# Substitutions in a nanobody against a putative N-acetyltransferase

The target was a putative N-acetyltransferase from a putative phage region.

Target sequence: MNLTTERCLIRPFIEDDWQDVYAYTSDPVVMKYMPEGVFSKEEAQEFVKNNRLKMGKNFAVLLKEDHTCIGHIVFHPYFGEHTYEIGWVFNSAYQNKGFASEAAFAVLHHGFHTMNLHRIIATCQPENVPSWRVMEKMGMRREGYFKKCIPQGNEWWDEFYYAILREEWKT

Starting nanobody, numbered sequentially along the chain: EVQLVESGGGLVQPGRSLTLSCAASGFTVSNFNLGWYRQAPGKQRELVAAIFGDLPLPADSVKGRFTISRDNAKNSIYLQMNSLRPEDTALYYCAAIDKRTKLTYWGQGTQVTVSS

The two are predicted to dock like this:
């Protein structure tokens, strides 16, 4: 997946990306809602290695201006070959500036128009308000609320489940 | 010390092709992220194509028409421009972006003019 947006490039990871990835995945605020938690340097390097070129389900989001990797998109099959899940993680310096919406929109467009996908889903915790607001801004509908479905330490996390069908994608 | 020198620009008719070249000195192109940018009169500079290692990424506006490549032996990068249109008229710049510092080095530009 090789996409351009107004401000961004979306591409497979390359090895050199790991330092930019570490910068945001080592931040506990950025990773607050991610079950895998913060990354060590070794975990950031392994993450990039496992997702480089055609191997992975995670894609780098870079600024066109200086090629800084500001976050990533998760995009992979879910419930068979015609339904994909989308997710995202962005560096805190690039949150609330429309980058998540801009990148996610381009990936949805690609999924529906190039890949001919039937359905795309996204999940987040209810407390992750910015995340599900992006999902709703893209026209996704909340189809489920799974209570206490994810074990995390001494807690059980809830999950919102959003989806959009190709026939609902108007752009 | 780092220098980028573009060449290959000129006046061409719509539908024709040009190849732009960028010769690099003072650094090894494999250590940088590389790109071509353009600036039309009265507009902001925009990305035309980037290359990340062996992965080329043309901008949507030129996808299918323009191809970026590099030759590490000649320490050079290229932009093959096919099916040129009047809206491709611009000053074309080569850029090298340090992978670690993000510091960007620019060439002086080469003019491409597409008109009848």
């Amino acid at each position: 997946m090789n996409l351009t947006t107004e401000r961004c490039l979306i591409r497979p990871f390359i090895e050199d990306d790991w330092q930019d990835v570490y910068a945001y995945t080592s931040d506990p605020v950025v990773m607050k809602y991610m079950p895998e938690g913060v990354f060590s340097k070794e975990e950031a390097q392994e993450f990039v290695k496992n997702n480089r070129l055609k191997m992975g389900k995670n894609f780098a989001v870079l600024l066109k201006e200086d090629h800084t990797c500001i976050g990533h998109i998760v995009f992979h099959p879910y419930f068979g070959e015609h339904t994909y899940e989308i997710g995202w993680v962005f560096n805190s310096a690039y949150q609330n500036k429309g980058f998540a919406s801009e990148a996610a929109f381009a990936v949805l467009h690609h999924g529906f128009h190039t890949m001919n996908l039937h359905r795309i889903i996204a999940t987040c915790q209810p407390e992750n308000v910015p995340s599900w607001r992006v999902m709703e801004k893209m026209g996704m509908r909340r189809e489920g609320y799974f209570k206490k479905c994810i074990p995390q330490g001494n807690e059980w996390w809830d999950e919102f489940y959003y989806a959009i069908l190709r026939e609902e994608w108007k752009t | 010390e780092v220098q980028l020198v573009e060449s290959g620009g000129g006046l061409v008719q719509p539908g024709r092709s040009l190849t732009l070249s960028c010769a690099a000195s003072g650094f090894t192109v494999s250590n940088f992220n590389l790109g071509w940018y353009r600036q039309a009169p009265g507009k902001q500079r925009e990305l035309v194509a980037a290359i990340f290692g062996d992965l080329p990424l043309p901008a949507d506006s030129v996808k299918g028409r323009f191809t970026i490549s590099r030759d590490n032996a000649k320490n050079s990068i290229y932009l093959q421009m096919n099916s040129l249109r009047p809206e491709d008229t611009a000053l074309y710049y080569c850029a090298a972006i340090d992978k670690r510092t993000k510091l960007t080095y620019w060439g002086q530009g080469t003019q491409v003019t597409v008109s009848s």

All structures and effects on binding were computed from models of the complex, not measured.

## 1. Leu57Ile and Ile97Leu

For binding to the target, Leu57Ile with Ile97Leu was predicted to be strongly detrimental. In the starting nanobody, Leu57 in CDR2 lay against the target's Asn2, Leu9 and Arg11, while Ile97 in CDR3 met its loop residues Asp66 and His67. The variant could not be placed reliably on the target. Both substitutions only moved a side-chain branch, suggesting sensitivity to shape, but their effects could not be separated. The starting design remained the current lead.

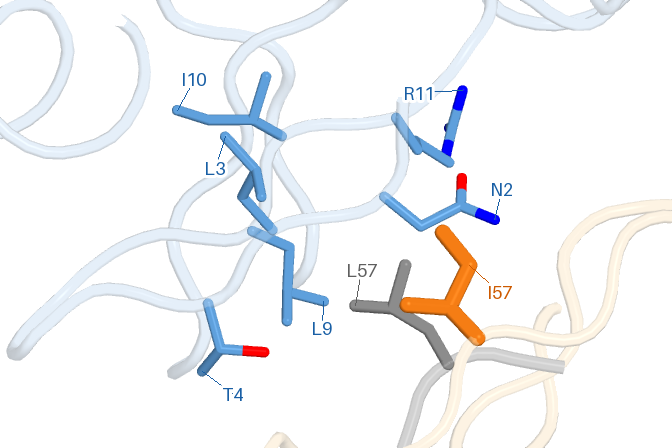
Leu57Ile, with the old side chain gray, the new one orange and target residues, including Asn2, Leu9 and Arg11, blue. These views use one predicted model apiece and draw its polar contacts as dashes; a bond that most other predictions lack is treated as absent in the text.

## 2. Phe52Leu

With Phe52Leu, the nanobody was predicted to bind far less readily. Phe52 in CDR2 had covered the target's strand residues Leu9, Arg11 and Leu62, along with its loop residues Ile14 and His67. Leucine gave no dependable binding arrangement and was rejected. Although hydrophobic, it probably could not replace the broad aromatic face across this patch.

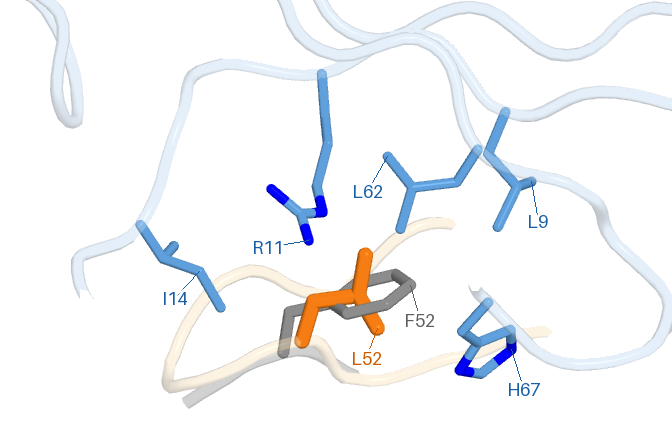
Phe52Leu laid onto the earlier design's pose, with target Leu9, Arg11, Ile14, Leu62 and His67.

## 3. Lys99Arg and Arg100Pro

The computed effect of Lys99Arg with Arg100Pro was unfavorable for binding. In CDR3, Lys99 had formed a salt bridge with Asp16 on a target helix, whereas Arg100 only grazed the target's Gln19. The variant's position was uncertain, and it was dropped. Arginine might have altered the bridge geometry, or proline might have distorted the loop.

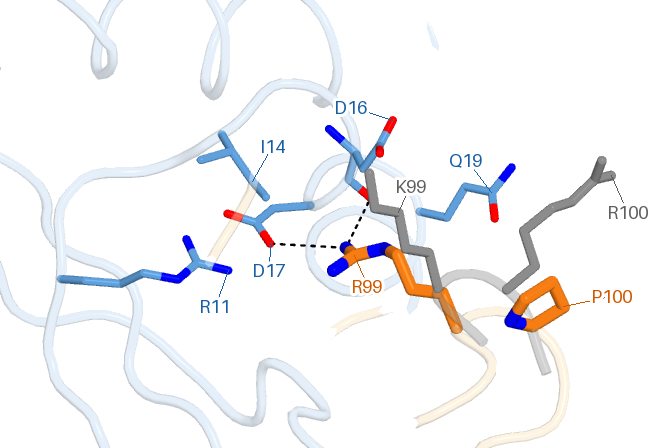
Lys99Arg and Arg100Pro near target Asp16, Asp17 and Gln19.

## 4. Leu55Phe

For predicted binding, Leu55Phe was essentially neutral. Leu55 in CDR2 rested on the target's Arg11, and the larger phenylalanine also reached its Asn2 and Pro12. The wider contact brought no evident advantage, so leucine stayed.

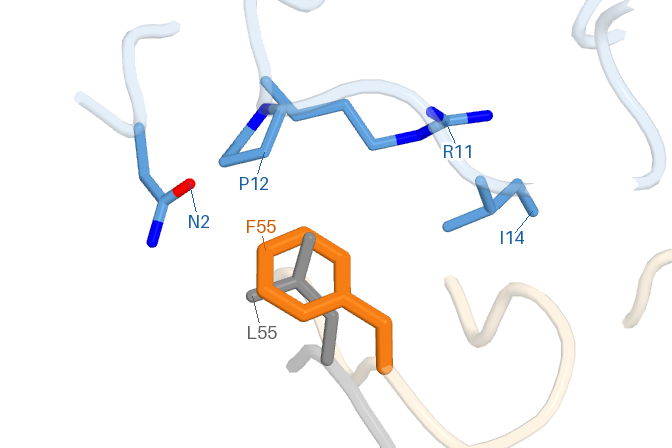
Leu55Phe with target Asn2, Arg11, Pro12 and Ile14.

## 5. Arg100Ser

Carrying Arg100Ser, the nanobody was expected to bind much as before. Both side chains at this CDR3 position merely brushed the target's Gln19, suggesting that arginine's length and charge contributed little. The substitution was not kept.

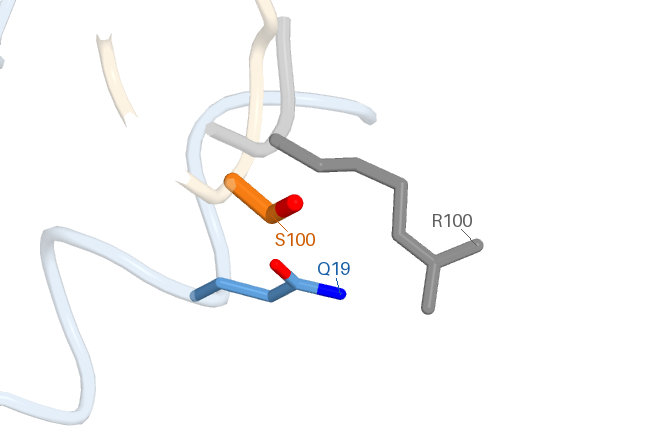
Arg100Ser beside target Gln19.

## 6. Asn33Ser

The modelled effect of Asn33Ser was favorable for binding. Asn33 in CDR1 had leaned against the target's His67; serine preserved that contact and added a hydrogen bond to it. A small polar side chain may have fitted better beside the imidazole ring. This variant became the current lead.

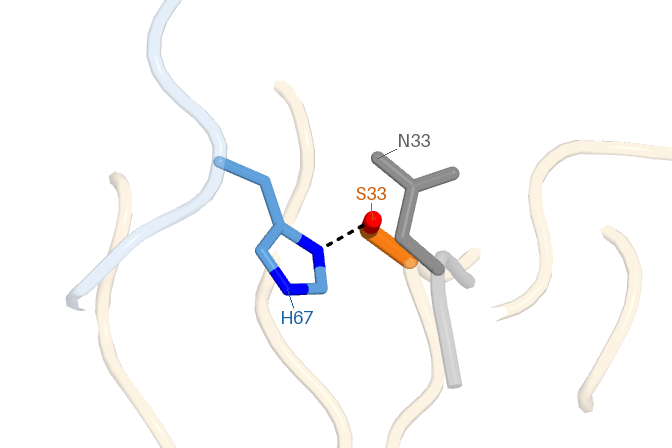
Asn33Ser beside target His67.

## 7. Leu57Val and Pro58Tyr

For binding to the target, Leu57Val with Pro58Tyr was predicted to be beneficial. The shorter Val57 still touched the target's Leu9 and Arg11 but no longer its Asn2. Tyr58, like proline before it, made only glancing contact with target Thr4. The backbone of nanobody Pro56 gained a hydrogen bond to target Asn2, while that of nanobody Asp60 lost one to target Thr4.

This exchange suggested that CDR2 had settled differently, although neither substitution could be credited alone. Both joined Ser33 in the current lead.

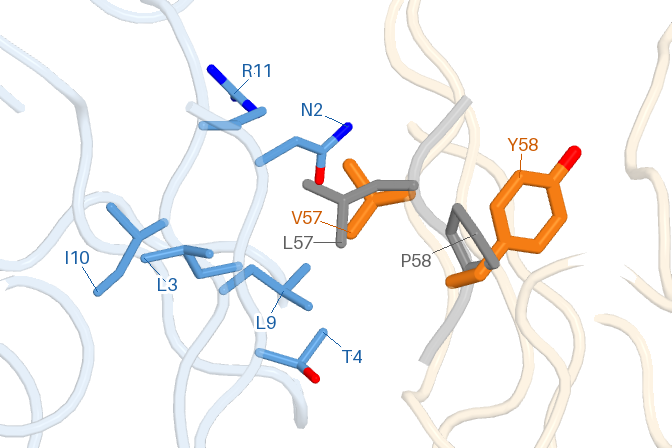
Leu57Val and Pro58Tyr with target Asn2, Thr4, Leu9 and Arg11.

## 8. Leu55Trp and Lys102His

With Leu55Trp and Lys102His, the nanobody was predicted to bind about as readily as the current lead. Trp55 kept leucine's contacts with the target's Arg11 and Pro12 and extended to its Leu53. In CDR3, Lys102 had formed a salt bridge with target Asp20 and touched target Thr68. His102 instead hydrogen-bonded to Asp20 and the backbone of target Asp66, lying against both residues and Thr68.

The new contacts may have offset the lost salt bridge, or both changes may have mattered little. Neither was retained.

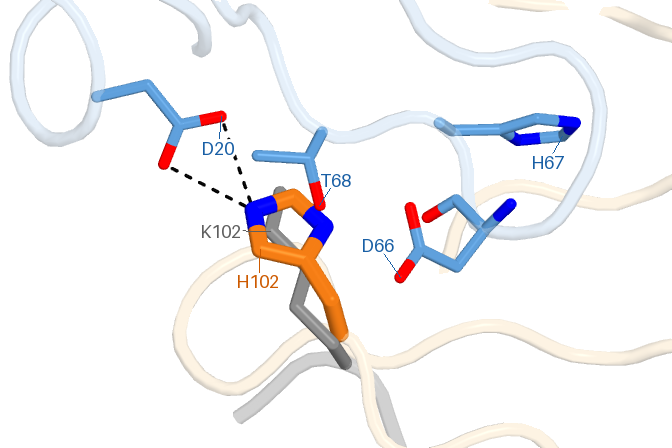
Lys102His with target Asp20, Asp66, His67 and Thr68.

## 9. Leu103Lys

The computed effect of Leu103Lys was favorable for binding. Neither residue at this CDR3 position touched the target consistently, so the contacts did not explain the gain. An extra positive charge might have suited the acidic target surface facing CDR3. Lys103 was carried into the current lead.

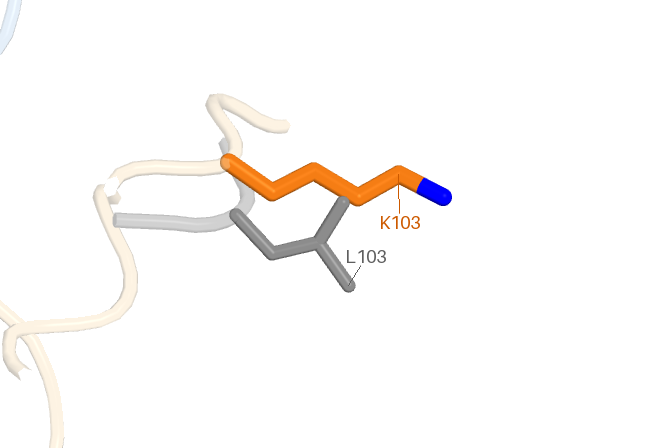
Leu103Lys, with no target residue near enough to be drawn.

## 10. Lys99His

For predicted binding, Lys99His was strongly detrimental. Histidine still touched the target's Asp16, but the salt bridge disappeared. Because histidine is shorter than lysine and mostly uncharged at neutral pH, the result suggested that charge pairing mattered more here than simple contact. Lys99 was retained.

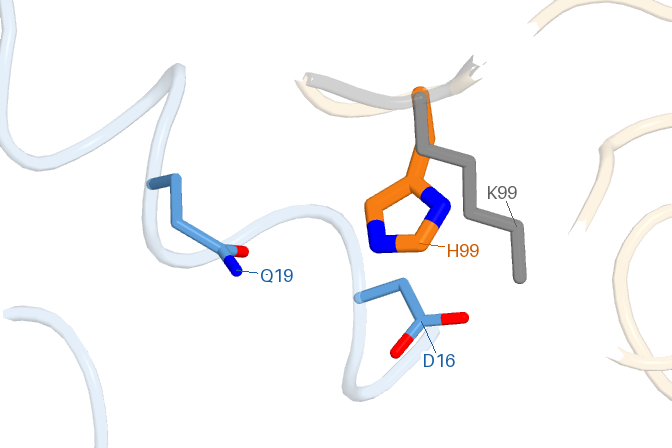
Lys99His with target Asp16 and Gln19.

## 11. Phe52Leu in the current lead

Given Phe52Leu, the current lead was expected to bind far less readily. Phe52 had still spanned the target's Leu9, Arg11, Ile14, Leu62 and His67, and, as in trial 2, leucine yielded no trustworthy placement. The intervening substitutions had apparently not made the ring dispensable, and it stayed.

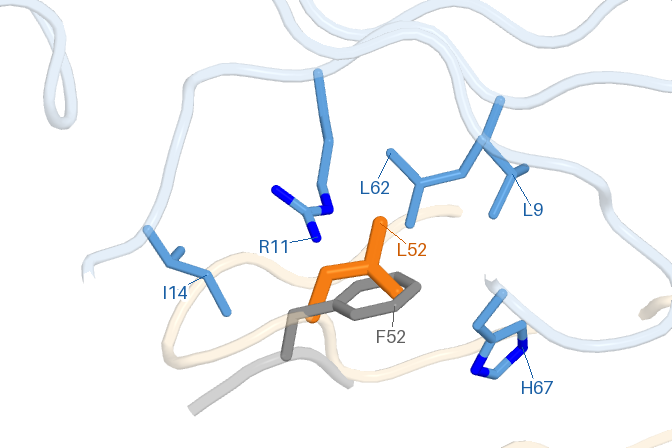
Phe52Leu superimposed on the earlier design's pose, beside target Leu9, Arg11, Ile14, Leu62 and His67.

## 12. Ser33His and Val57Ala

The modelled effect of Ser33His with Val57Ala was highly unfavorable for binding. Ser33 had touched the target's His67, though without the hydrogen bond seen in trial 6; His33 kept that contact and also reached target Asp16. Ala57 held on to the target's Leu9 but lost valine's contact with its Arg11.

Histidine may have been too bulky, alanine too small, or both. The pair was rejected.

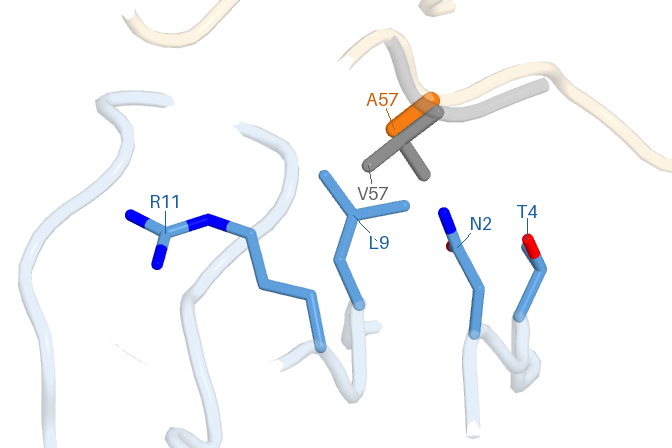
Val57Ala with target Asn2, Thr4, Leu9 and Arg11.

## 13. Ile97Leu

For binding to the target, Ile97Leu alone was predicted to be strongly detrimental. Leucine met the same target residues, Asp66 and His67, but nanobody Lys99 lost its packing against target Asp16. Isoleucine branches next to the backbone and may have helped hold CDR3 in a suitable shape. Ile97 stayed, and the result suggested that its replacement could also have contributed to the loss in trial 1.

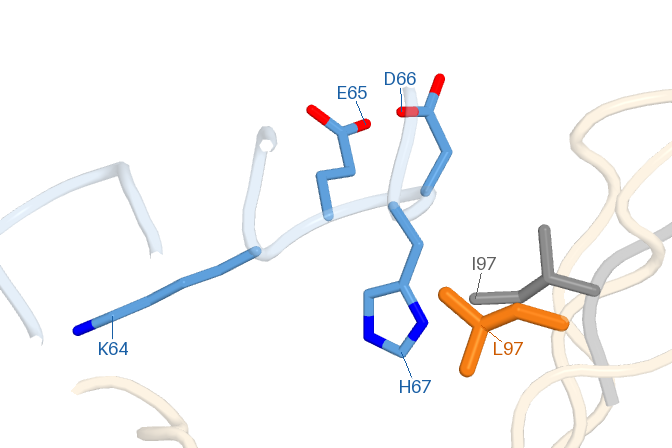
Ile97Leu beside target Lys64, Glu65, Asp66 and His67.

## 14. Ala59His

With Ala59His, the nanobody was predicted to bind less readily. Both residues at this CDR2 position scarcely reached the target's Thr4, and nanobody Leu55 even gained a contact with target Ile14. The contacts left the decline unexplained, and Ala59 was kept.

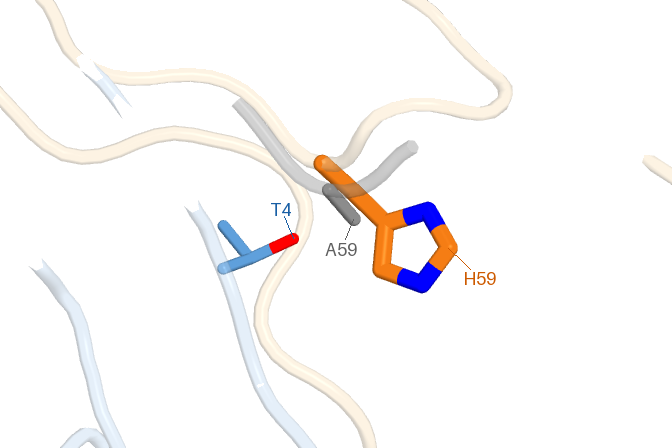
Ala59His near target Thr4.

## 15. Ile97His and Lys102Arg

The computed effect of Ile97His with Lys102Arg was unfavorable for binding. His97 preserved contact with the target's Asp66 and His67 and added a hydrogen bond to the Asp66 backbone. Arg102 kept the salt bridge to target Asp20 and contact with target Thr68, but no longer touched Asp66. Elsewhere, nanobody Asp60 lost its hydrogen bond to target Thr4.

The new shapes may have shifted the interface, though neither substitution could be singled out. The current lead was unchanged.

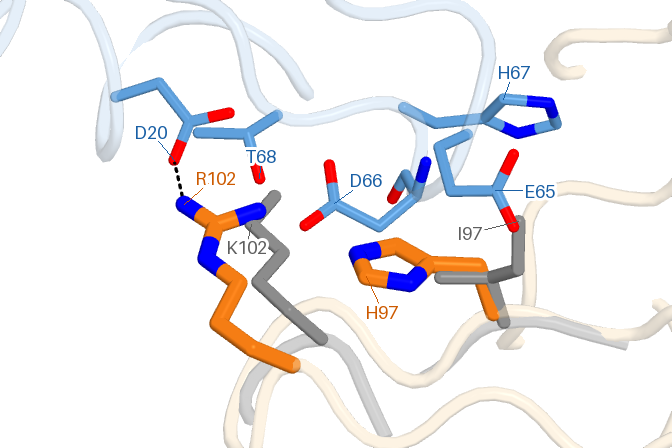
Ile97His and Lys102Arg with target Asp20, Asp66, His67 and Thr68.

## The overall best design and the target's preferences

The best design came from trial 9 and carried Asn33Ser, Leu57Val, Pro58Tyr and Leu103Lys. It was predicted to bind far better than the start, with moderate confidence in the modelled interface.

Final sequence: EVQLVESGGGLVQPGRSLTLSCAASGFTVSNFSLGWYRQAPGKQRELVAAIFGDLPVYADSVKGRFTISRDNAKNSIYLQMNSLRPEDTALYYCAAIDKRTKKTYWGQGTQVTVSS

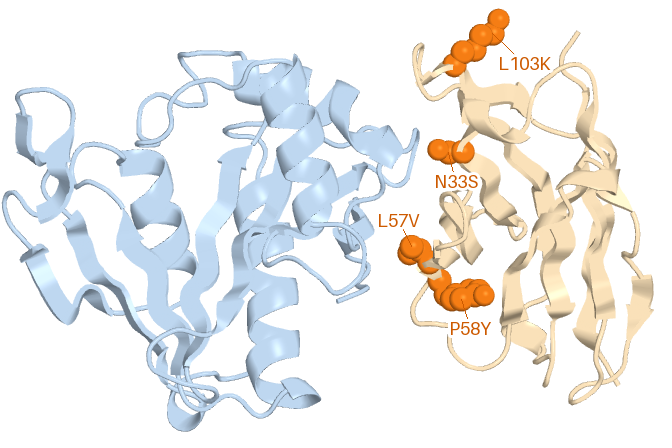
The final complex, with the target pale blue, the nanobody pale orange and side chains that differ from the start as orange spheres.

The predictions favored a binder with a nonpolar center flanked by charge pairs. Aromatic Phe52 covered the target patch around Leu9, Ile14 and Leu62, supported by framework Leu47 and a compact, branched Val57, which was favored in combination with Tyr58. At the target's loop from Lys64 to Thr68, the models preferred isoleucine at binder position 97 and a small serine at 33, while framework Tyr37 supplied hydrogen bonds. The binder's Pro56, Asp60 and Lys63 made further hydrogen bonds near the target's N terminus.

In CDR3, the favored design paired Lys99 and Lys102 with the target's Asp16 and Asp20, although histidine at 102 was tolerated alongside Trp55. Lysine was also preferred at binder position 103, despite lacking a stable contact.

The predictions argued against leucine at binder positions 52 or 97 and histidine at 59 or 99, and against the paired substitutions of trials 3, 12 and 15. Larger aromatic residues at 55 brought no clear predicted gain: preserving side-chain shape and the charge pair at 99 appeared to matter more than adding contacts.